# Nanobody mutations against a Geothrix heavy-metal-associated domain

Target, a heavy-metal-associated domain-containing protein from Geothrix (possibly one domain of it): MSSSITLSVPTMTCGHCVSTIRKALLGLGLAEARIDLKAKEVRIAAPASAVPGVLAALSAEGYPATTL

Starting binder, a 121-residue nanobody (VHH): EVQLVESGGGTVQPGGSLRLSCEVSGTSIIILRAGWDRQAPGKQRELVATIYIVGKIEYADSVKGRFAISRDKDKNTVYLEMNNLKPEDTAVYYCDVLTFNGRSRAAARSWGQGTQVTVSS

Computed backbone of the complex, before any changes:
Amino acid sequence: MSSSITLSVPTMTCGHCVSTIRKALLGLGLAEARIDLKAKEVRIAAPASAVPGVLAALSAEGYPATTL
Amino acid sequence: EVQLVESGGGTVQPGGSLRLSCEVSGTSIIILRAGWDRQAPGKQRELVATIYIVGKIEYADSVKGRFAISRDKDKNTVYLEMNNLKPEDTAVYYCDVLTFNGRSRAAARSWGQGTQVTVSS
């Protein structure tokens, strides 16, 4: 069961950041994630149990995130 | 350090079934994605099945409806149930995992040593 989850990614400041984040999310099965560079937010469809792993993967790329 | 222990391979007749297992162990690890590749002699390695941390599952077209991938989150073990096996399924099957280590804060992709599956015609 998946729900829409919005992540705040304050260090996402440029197009290269978006590309890196998208590649990381793709590797987690999140090809349809929506990335909003202006708002510094990422919206994903994932079960709540997966969220710690998603946050960990983004942090490993230098993009620590929090759930909204 | 991540360690992979594969089991369940062997020789079966066409139409038979096998269950492959891949136990993933290590300190402070999270499985981000896990699955199976296979390589037959003289052929390129191909993805067979993948299960993602978000619950998404993907199969190669050649195995859809016959193979089922699953995961036991309590044991960090991934299974591939292979039914209605065909001679074309003969290959070495490799567990293929992407893990995150919470202590080193790094992701790593690892492959097992492989297990032989032979379907004799």
């Amino acid at each position: 069961m998946s729900s829409s989850i919005t992540l705040s990614v304050p260090t996402m400041t440029c197009g290269h950041c978006v590309s890196t984040i998208r590649k990381a999310l793709l590797g987690l099965g999140l090809a349809e994630a929506r990335i909003d560079l202006k708002a510094k937010e990422v919206r994903i469809a994932a079960p709540a149990s997966a969220v710690p792993g998603v946050l960990a993967a983004l942090s490993a790329e230098g993009y620590p995130a929090t759930t909204l | 350090e991540v360690q992979l222990v594969e089991s369940g391979g062997g020789t079966v007749q066409p139409g038979g079934s096998l269950r492959l297992s891949c136990e993933v162990s290590g300190t402070s690890i999270i499985i981000l994605r896990a699955g199976w590749d296979r390589q037959a002699p003289g052929k390129q390695r191909e993805l067979v099945a993948t299960i993602y941390i978000v619950g998404k599952i993907e199969y190669a077209d050649s195995v859809k409806g016959r193979f089922a991938i699953s995961r036991d989150k309590d044991k960090n073990t991934v299974y591939l149930e292979m039914n209605n096996l065909k001679p074309e399924d003969t290959a070495v099957y490799y567990c293929d995992v992407l893990t995150f280590n919470g202590r080193s804060r790094a992701a790593a992709r690892s492959w097992g040593q492989g297990t032989q599956v032979t379907v004799s015609s």

The target site comprises helical residues Leu26 to Leu28, a loop from Gly29 to Ala31, strand residue Ala46, loop residue Pro47, and a helical surface formed by Ser49, Ala50, Gly53, Ala56, Ala57, Ala60 and Glu61. Most of these residues are small or nonpolar. Numbering runs sequentially along each chain and follows no antibody scheme.

All structures and changes in binding described here are computed, and none is measured. Each round mutates the binder and compares it with the parent, the best design up to that point. The starting binder has no reliably predicted placement on the target.

## The binder's CDR2 loop

Round 1 makes Tyr52Trp in CDR2, where the tyrosine has no assignable contacts. The mutation is expected to hurt binding. The placement remains uncertain with the larger ring, so no structural reason can be given.

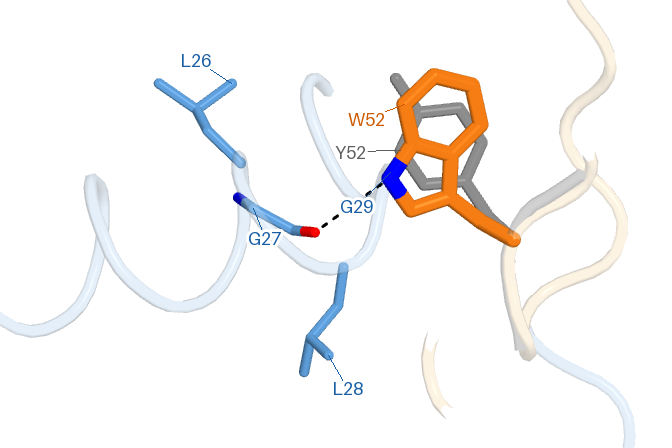
Tyr52Trp is shown with target Leu26 to Gly29, with the old side chain gray, the new one orange and target residues blue. These views use one predicted model apiece and draw its polar contacts as dashes; a bond that most other predictions lack is treated as absent in the text.

Round 2 makes Val54Leu in the same loop, replacing a valine whose partners are likewise unknown. This too is expected to hurt. Leucine adds a carbon and moves the branch away from the backbone, and the complex stays poorly defined.

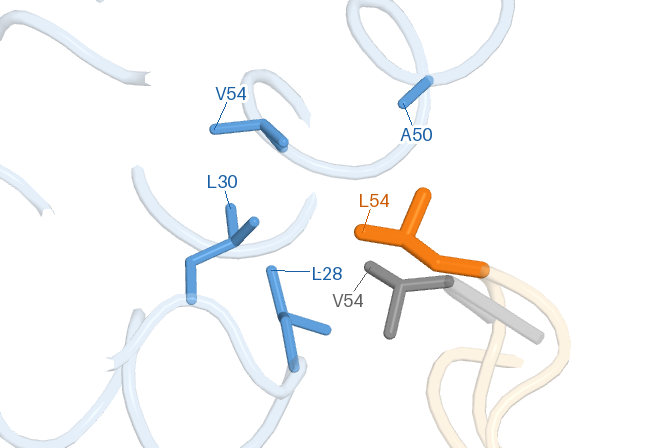
Val54Leu is shown with target Leu28, Leu30, Ala50 and Val54, the old binder overlaid on the new pose.

Round 3 combines Ile53Lys and Val54Phe, at neighboring CDR2 positions without established contacts. Together they are expected to hurt. No dependable binding mode emerges, and the effects of the charge and the ring cannot be separated.

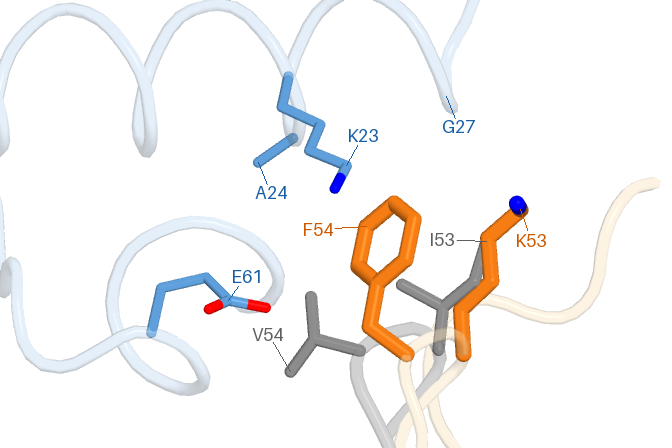
Ile53Lys and Val54Phe are shown with target Lys23, Ala24, Gly27 and Glu61, the old binder overlaid on the new pose.

## Positions across the three binding loops

In round 4, Arg105Lys replaces a CDR3 arginine with no known target partner. Binding is expected to stay about the same. The exchange preserves the positive charge and leaves the placement unresolved.

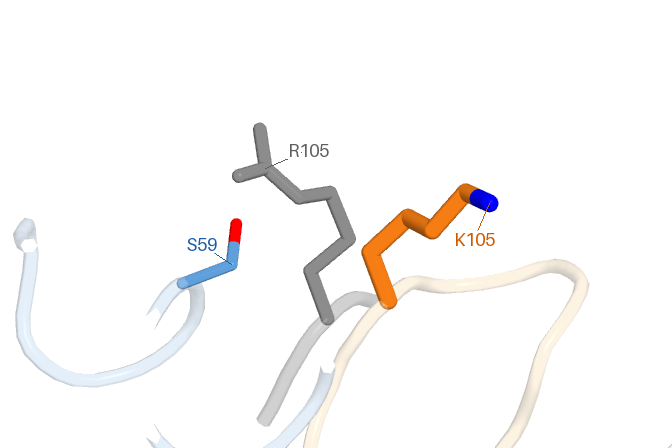
Arg105Lys is shown with target Ser59.

Round 5 makes Leu32Phe in CDR1, where the leucine's contacts are undetermined. Little change is expected. Both side chains are hydrophobic, and neither gives a well-defined complex.

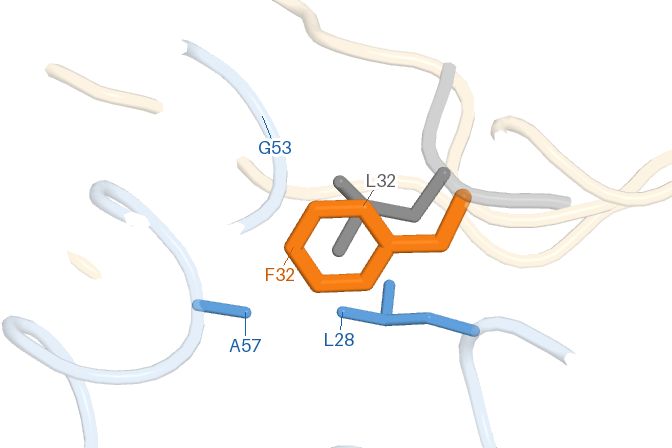
Leu32Phe is shown with target Leu28, Gly53 and Ala57.

Round 6 returns to the unplaced CDR2 valine with Val54Arg. The substitution is expected to hurt. A long, charged side chain may suit this largely nonpolar site poorly, although the model is too uncertain to show it.

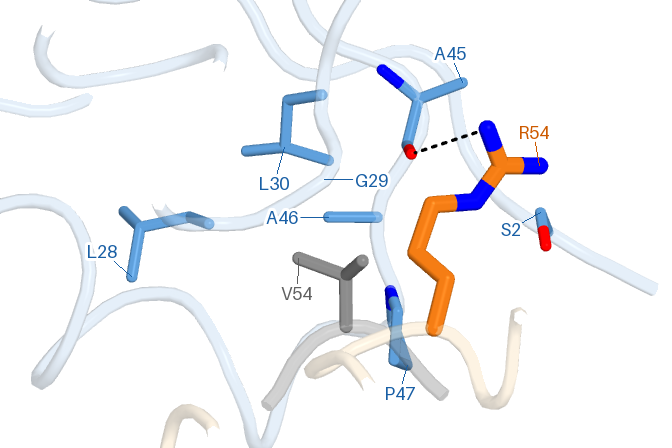
Val54Arg is shown with target Ser2, Leu28 to Leu30 and Ala45 to Pro47.

In round 7, Tyr52Asn replaces the CDR2 tyrosine, still without defined contacts, with a small amide. It is expected to hurt binding. The placement remains unsettled, but the results for asparagine and tryptophan suggest that tyrosine's size and shape matter.

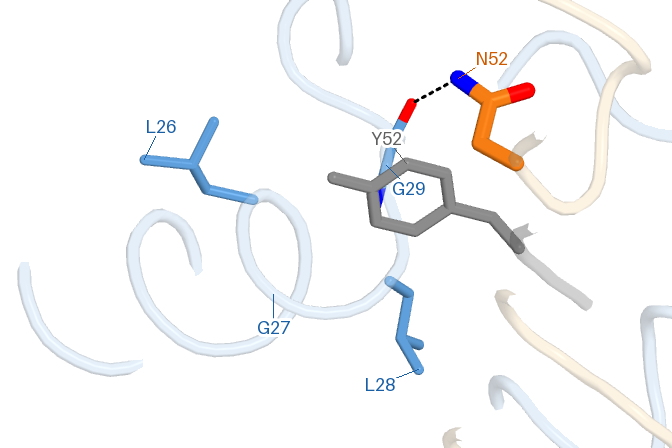
Tyr52Asn is shown with target Leu26 to Gly29.

Round 8 makes Ile30Lys in CDR1, where no partner can be assigned to the isoleucine. The lysine is expected to hurt. Exchanging a hydrophobic group for a charge is a possible cause, but there are no reliable contacts to confirm it.

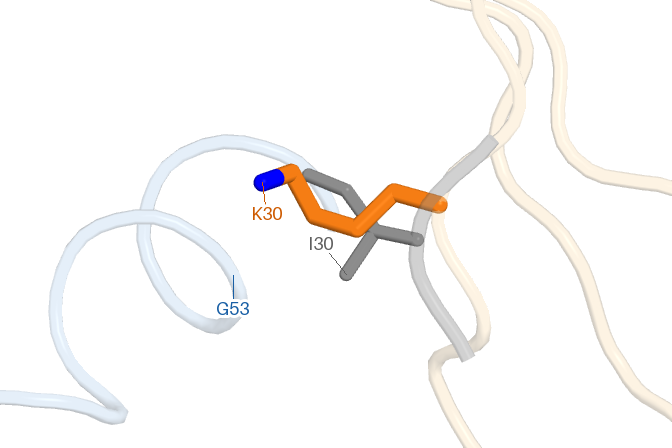
Ile30Lys is shown with target Gly53.

Round 9 changes the same unplaced isoleucine through Ile30Phe. This is expected to make little difference. The complex is still uncertain, though the position appears to tolerate a nonpolar ring better than a charge.

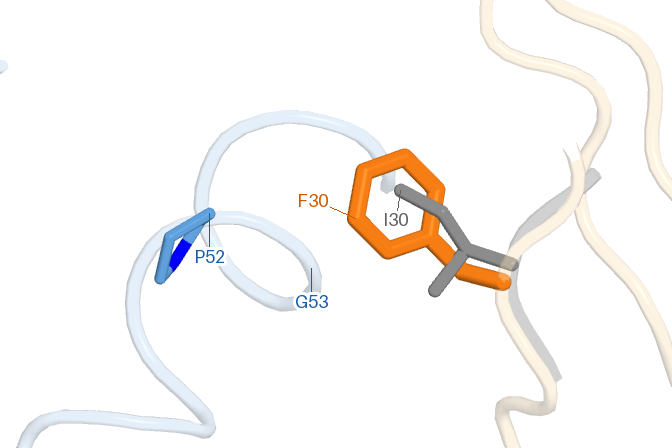
Ile30Phe is shown with target Pro52 and Gly53.

In round 10, Val54Ile adds one carbon to the CDR2 valine, which has no established partner. The mutation is expected to help greatly, and this design becomes the parent. The binder now has a well-defined placement, with Ile54 resting against target Gly29 and Leu30. Isoleucine keeps valine's branch at the beta carbon while reaching farther. Since leucine has the same size and fares worse than valine, shape probably matters here as well as hydrophobicity.

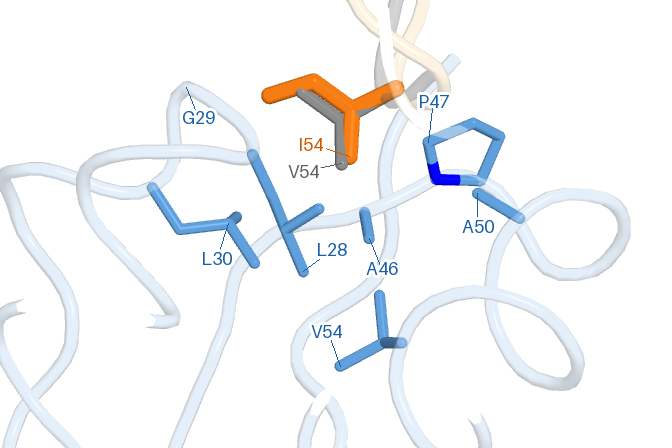
Val54Ile is shown with target Leu28 to Leu30, Ala46, Pro47, Ala50 and Val54.

## Around target Gly27 to Gly29

Round 11 makes Leu98Arg in CDR3, where the leucine only grazes target Gly27. It is expected to hurt. Arg98 makes no persistent target contact. Binder Ile53 gains packing against target Leu28, but binder Arg33 loses its hydrogen bond to the backbone of target Gly27. The added positive charge may disturb Arg33.

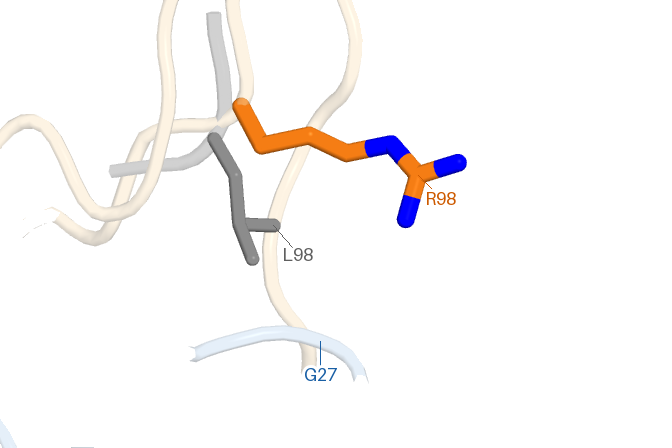
Leu98Arg is shown with target Gly27.

In round 12, Tyr52Leu replaces the CDR2 ring that, in this parent, lies against target Gly27, Leu28 and Gly29. The change is expected to hurt severely. The binder loses its defined placement. Glycines leave the backbone exposed, and a flat ring probably covers that surface better than a branched side chain.

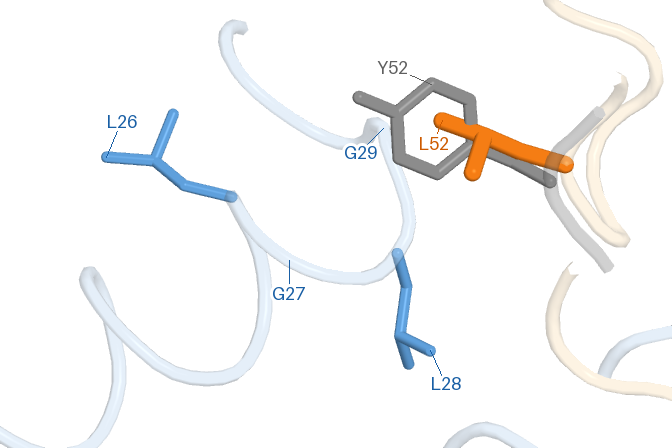
Tyr52Leu is shown with target Leu26 to Gly29.

Round 13 makes Tyr52Ser, removing the same ring from target Gly27 to Gly29. This is also expected to hurt badly. The placement again becomes uncertain, so a hydroxyl on a short side chain appears to be no substitute for tyrosine's broad face.

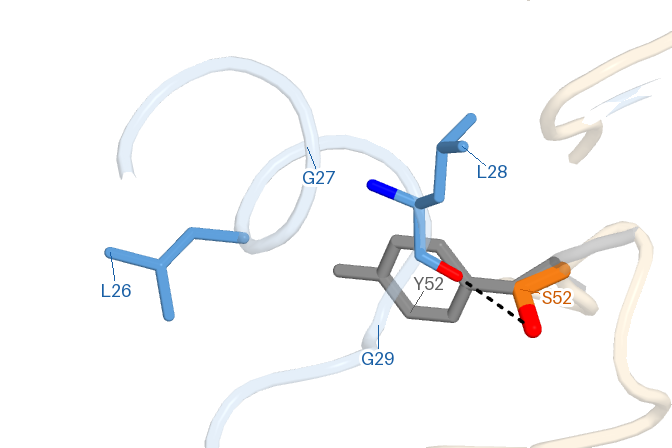
Tyr52Ser is shown with target Leu26 to Gly29.

## The target helix from Gly53 to Ala60

Round 14 pairs Leu98Phe with Phe100Tyr in CDR3. In the parent, Leu98 brushes target Gly27, and Phe100 sits against target Ala56 and Ala60. The pair is expected to help, and both mutations are carried forward. Phe98 has no lasting target contact, Tyr100 keeps both alanines, and binder Ile53 gains contact with target Leu28. That gain also accompanies the unfavorable Leu98Arg, so the contacts do not fully explain the result. Neither mutation can be credited alone.

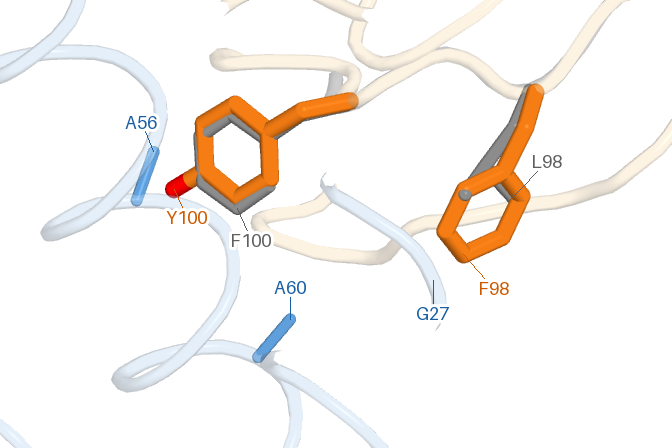
Leu98Phe and Phe100Tyr are shown with target Gly27, Ala56 and Ala60.

In round 15, Ala107Ile enlarges a CDR3 residue that makes only marginal contact with target Ala60. It is expected to help and joins the parent. Ile107 lies against both target Ala57 and Ala60, probably filling space over the helix that a methyl group cannot reach.

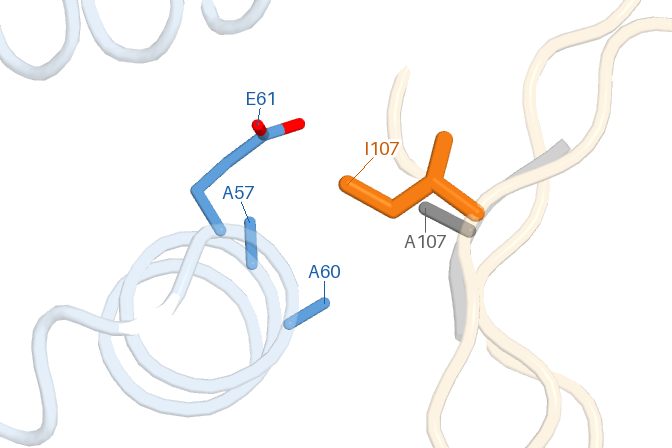
Ala107Ile is shown with target Ala57, Ala60 and Glu61.

Round 16 combines Ile30Leu in CDR1 with Tyr100His in CDR3. The isoleucine rests on target Gly53, and the tyrosine covers target Ala56 and Ala60. Together the mutations are expected to hurt substantially. Leu30 only skims Gly53, His100 retains just Ala56, and binder Leu32 loses contact with target Ala57. Binder Arg105 gains a hydrogen bond to target Ser59, which apparently cannot offset the looser nonpolar packing. The loss cannot be assigned to either mutation individually.

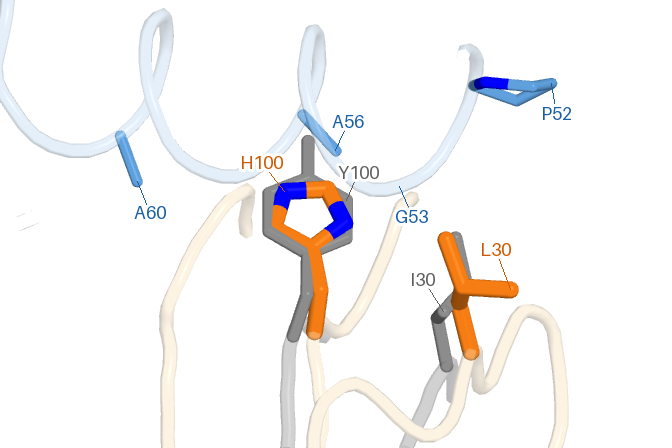
Ile30Leu and Tyr100His are shown with target Pro52, Gly53, Ala56 and Ala60.

## The complete interface

The best design comes from round 15 and carries Val54Ile, Leu98Phe, Phe100Tyr and Ala107Ile. Its interface is confidently modelled, and it is predicted to bind far better than the starting nanobody.

Final sequence: EVQLVESGGGTVQPGGSLRLSCEVSGTSIIILRAGWDRQAPGKQRELVATIYIIGKIEYADSVKGRFAISRDKDKNTVYLEMNNLKPEDTAVYYCDVFTYNGRSRAIARSWGQGTQVTVSS

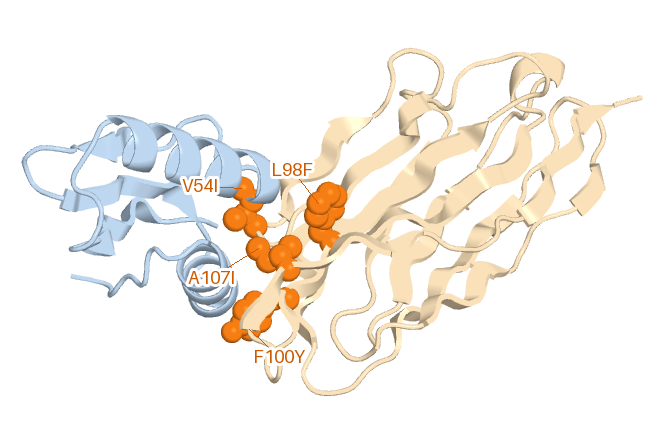
The whole final complex is shown with the target pale blue, the binder pale orange and side chains that differ from the start as orange spheres.

The predictions favor closely fitted nonpolar and aromatic side chains over two target patches. At the patch around target Gly29, they favor binder Tyr52 across Gly27 to Gly29 and the beta-branched binder Ile54 against Gly29, Leu30 and Pro47. Binder Lys56 also touches target Gly29, while binder Ile53 bridges target Leu28, Ala50 and Gly53.

Along the alanine-rich helix, the favored arrangement places binder Ile30 on target Gly53 and binder Leu32 on target Leu28, Gly53 and Ala57. Binder Tyr100 spreads its ring over target Ala56 and Ala60, and binder Ile107 reaches target Ala57 and Ala60. Phenylalanine at binder position 98 is supported only together with Tyr100.

The predictions disfavor every tested replacement of binder Tyr52, leucine at binder position 54, and positive charge at binder positions 30, 54 and 98. They also disfavor Ile53Lys with Val54Phe and Ile30Leu with Tyr100His, the latter suggesting that a new hydrogen bond is a poor trade for close packing on this target.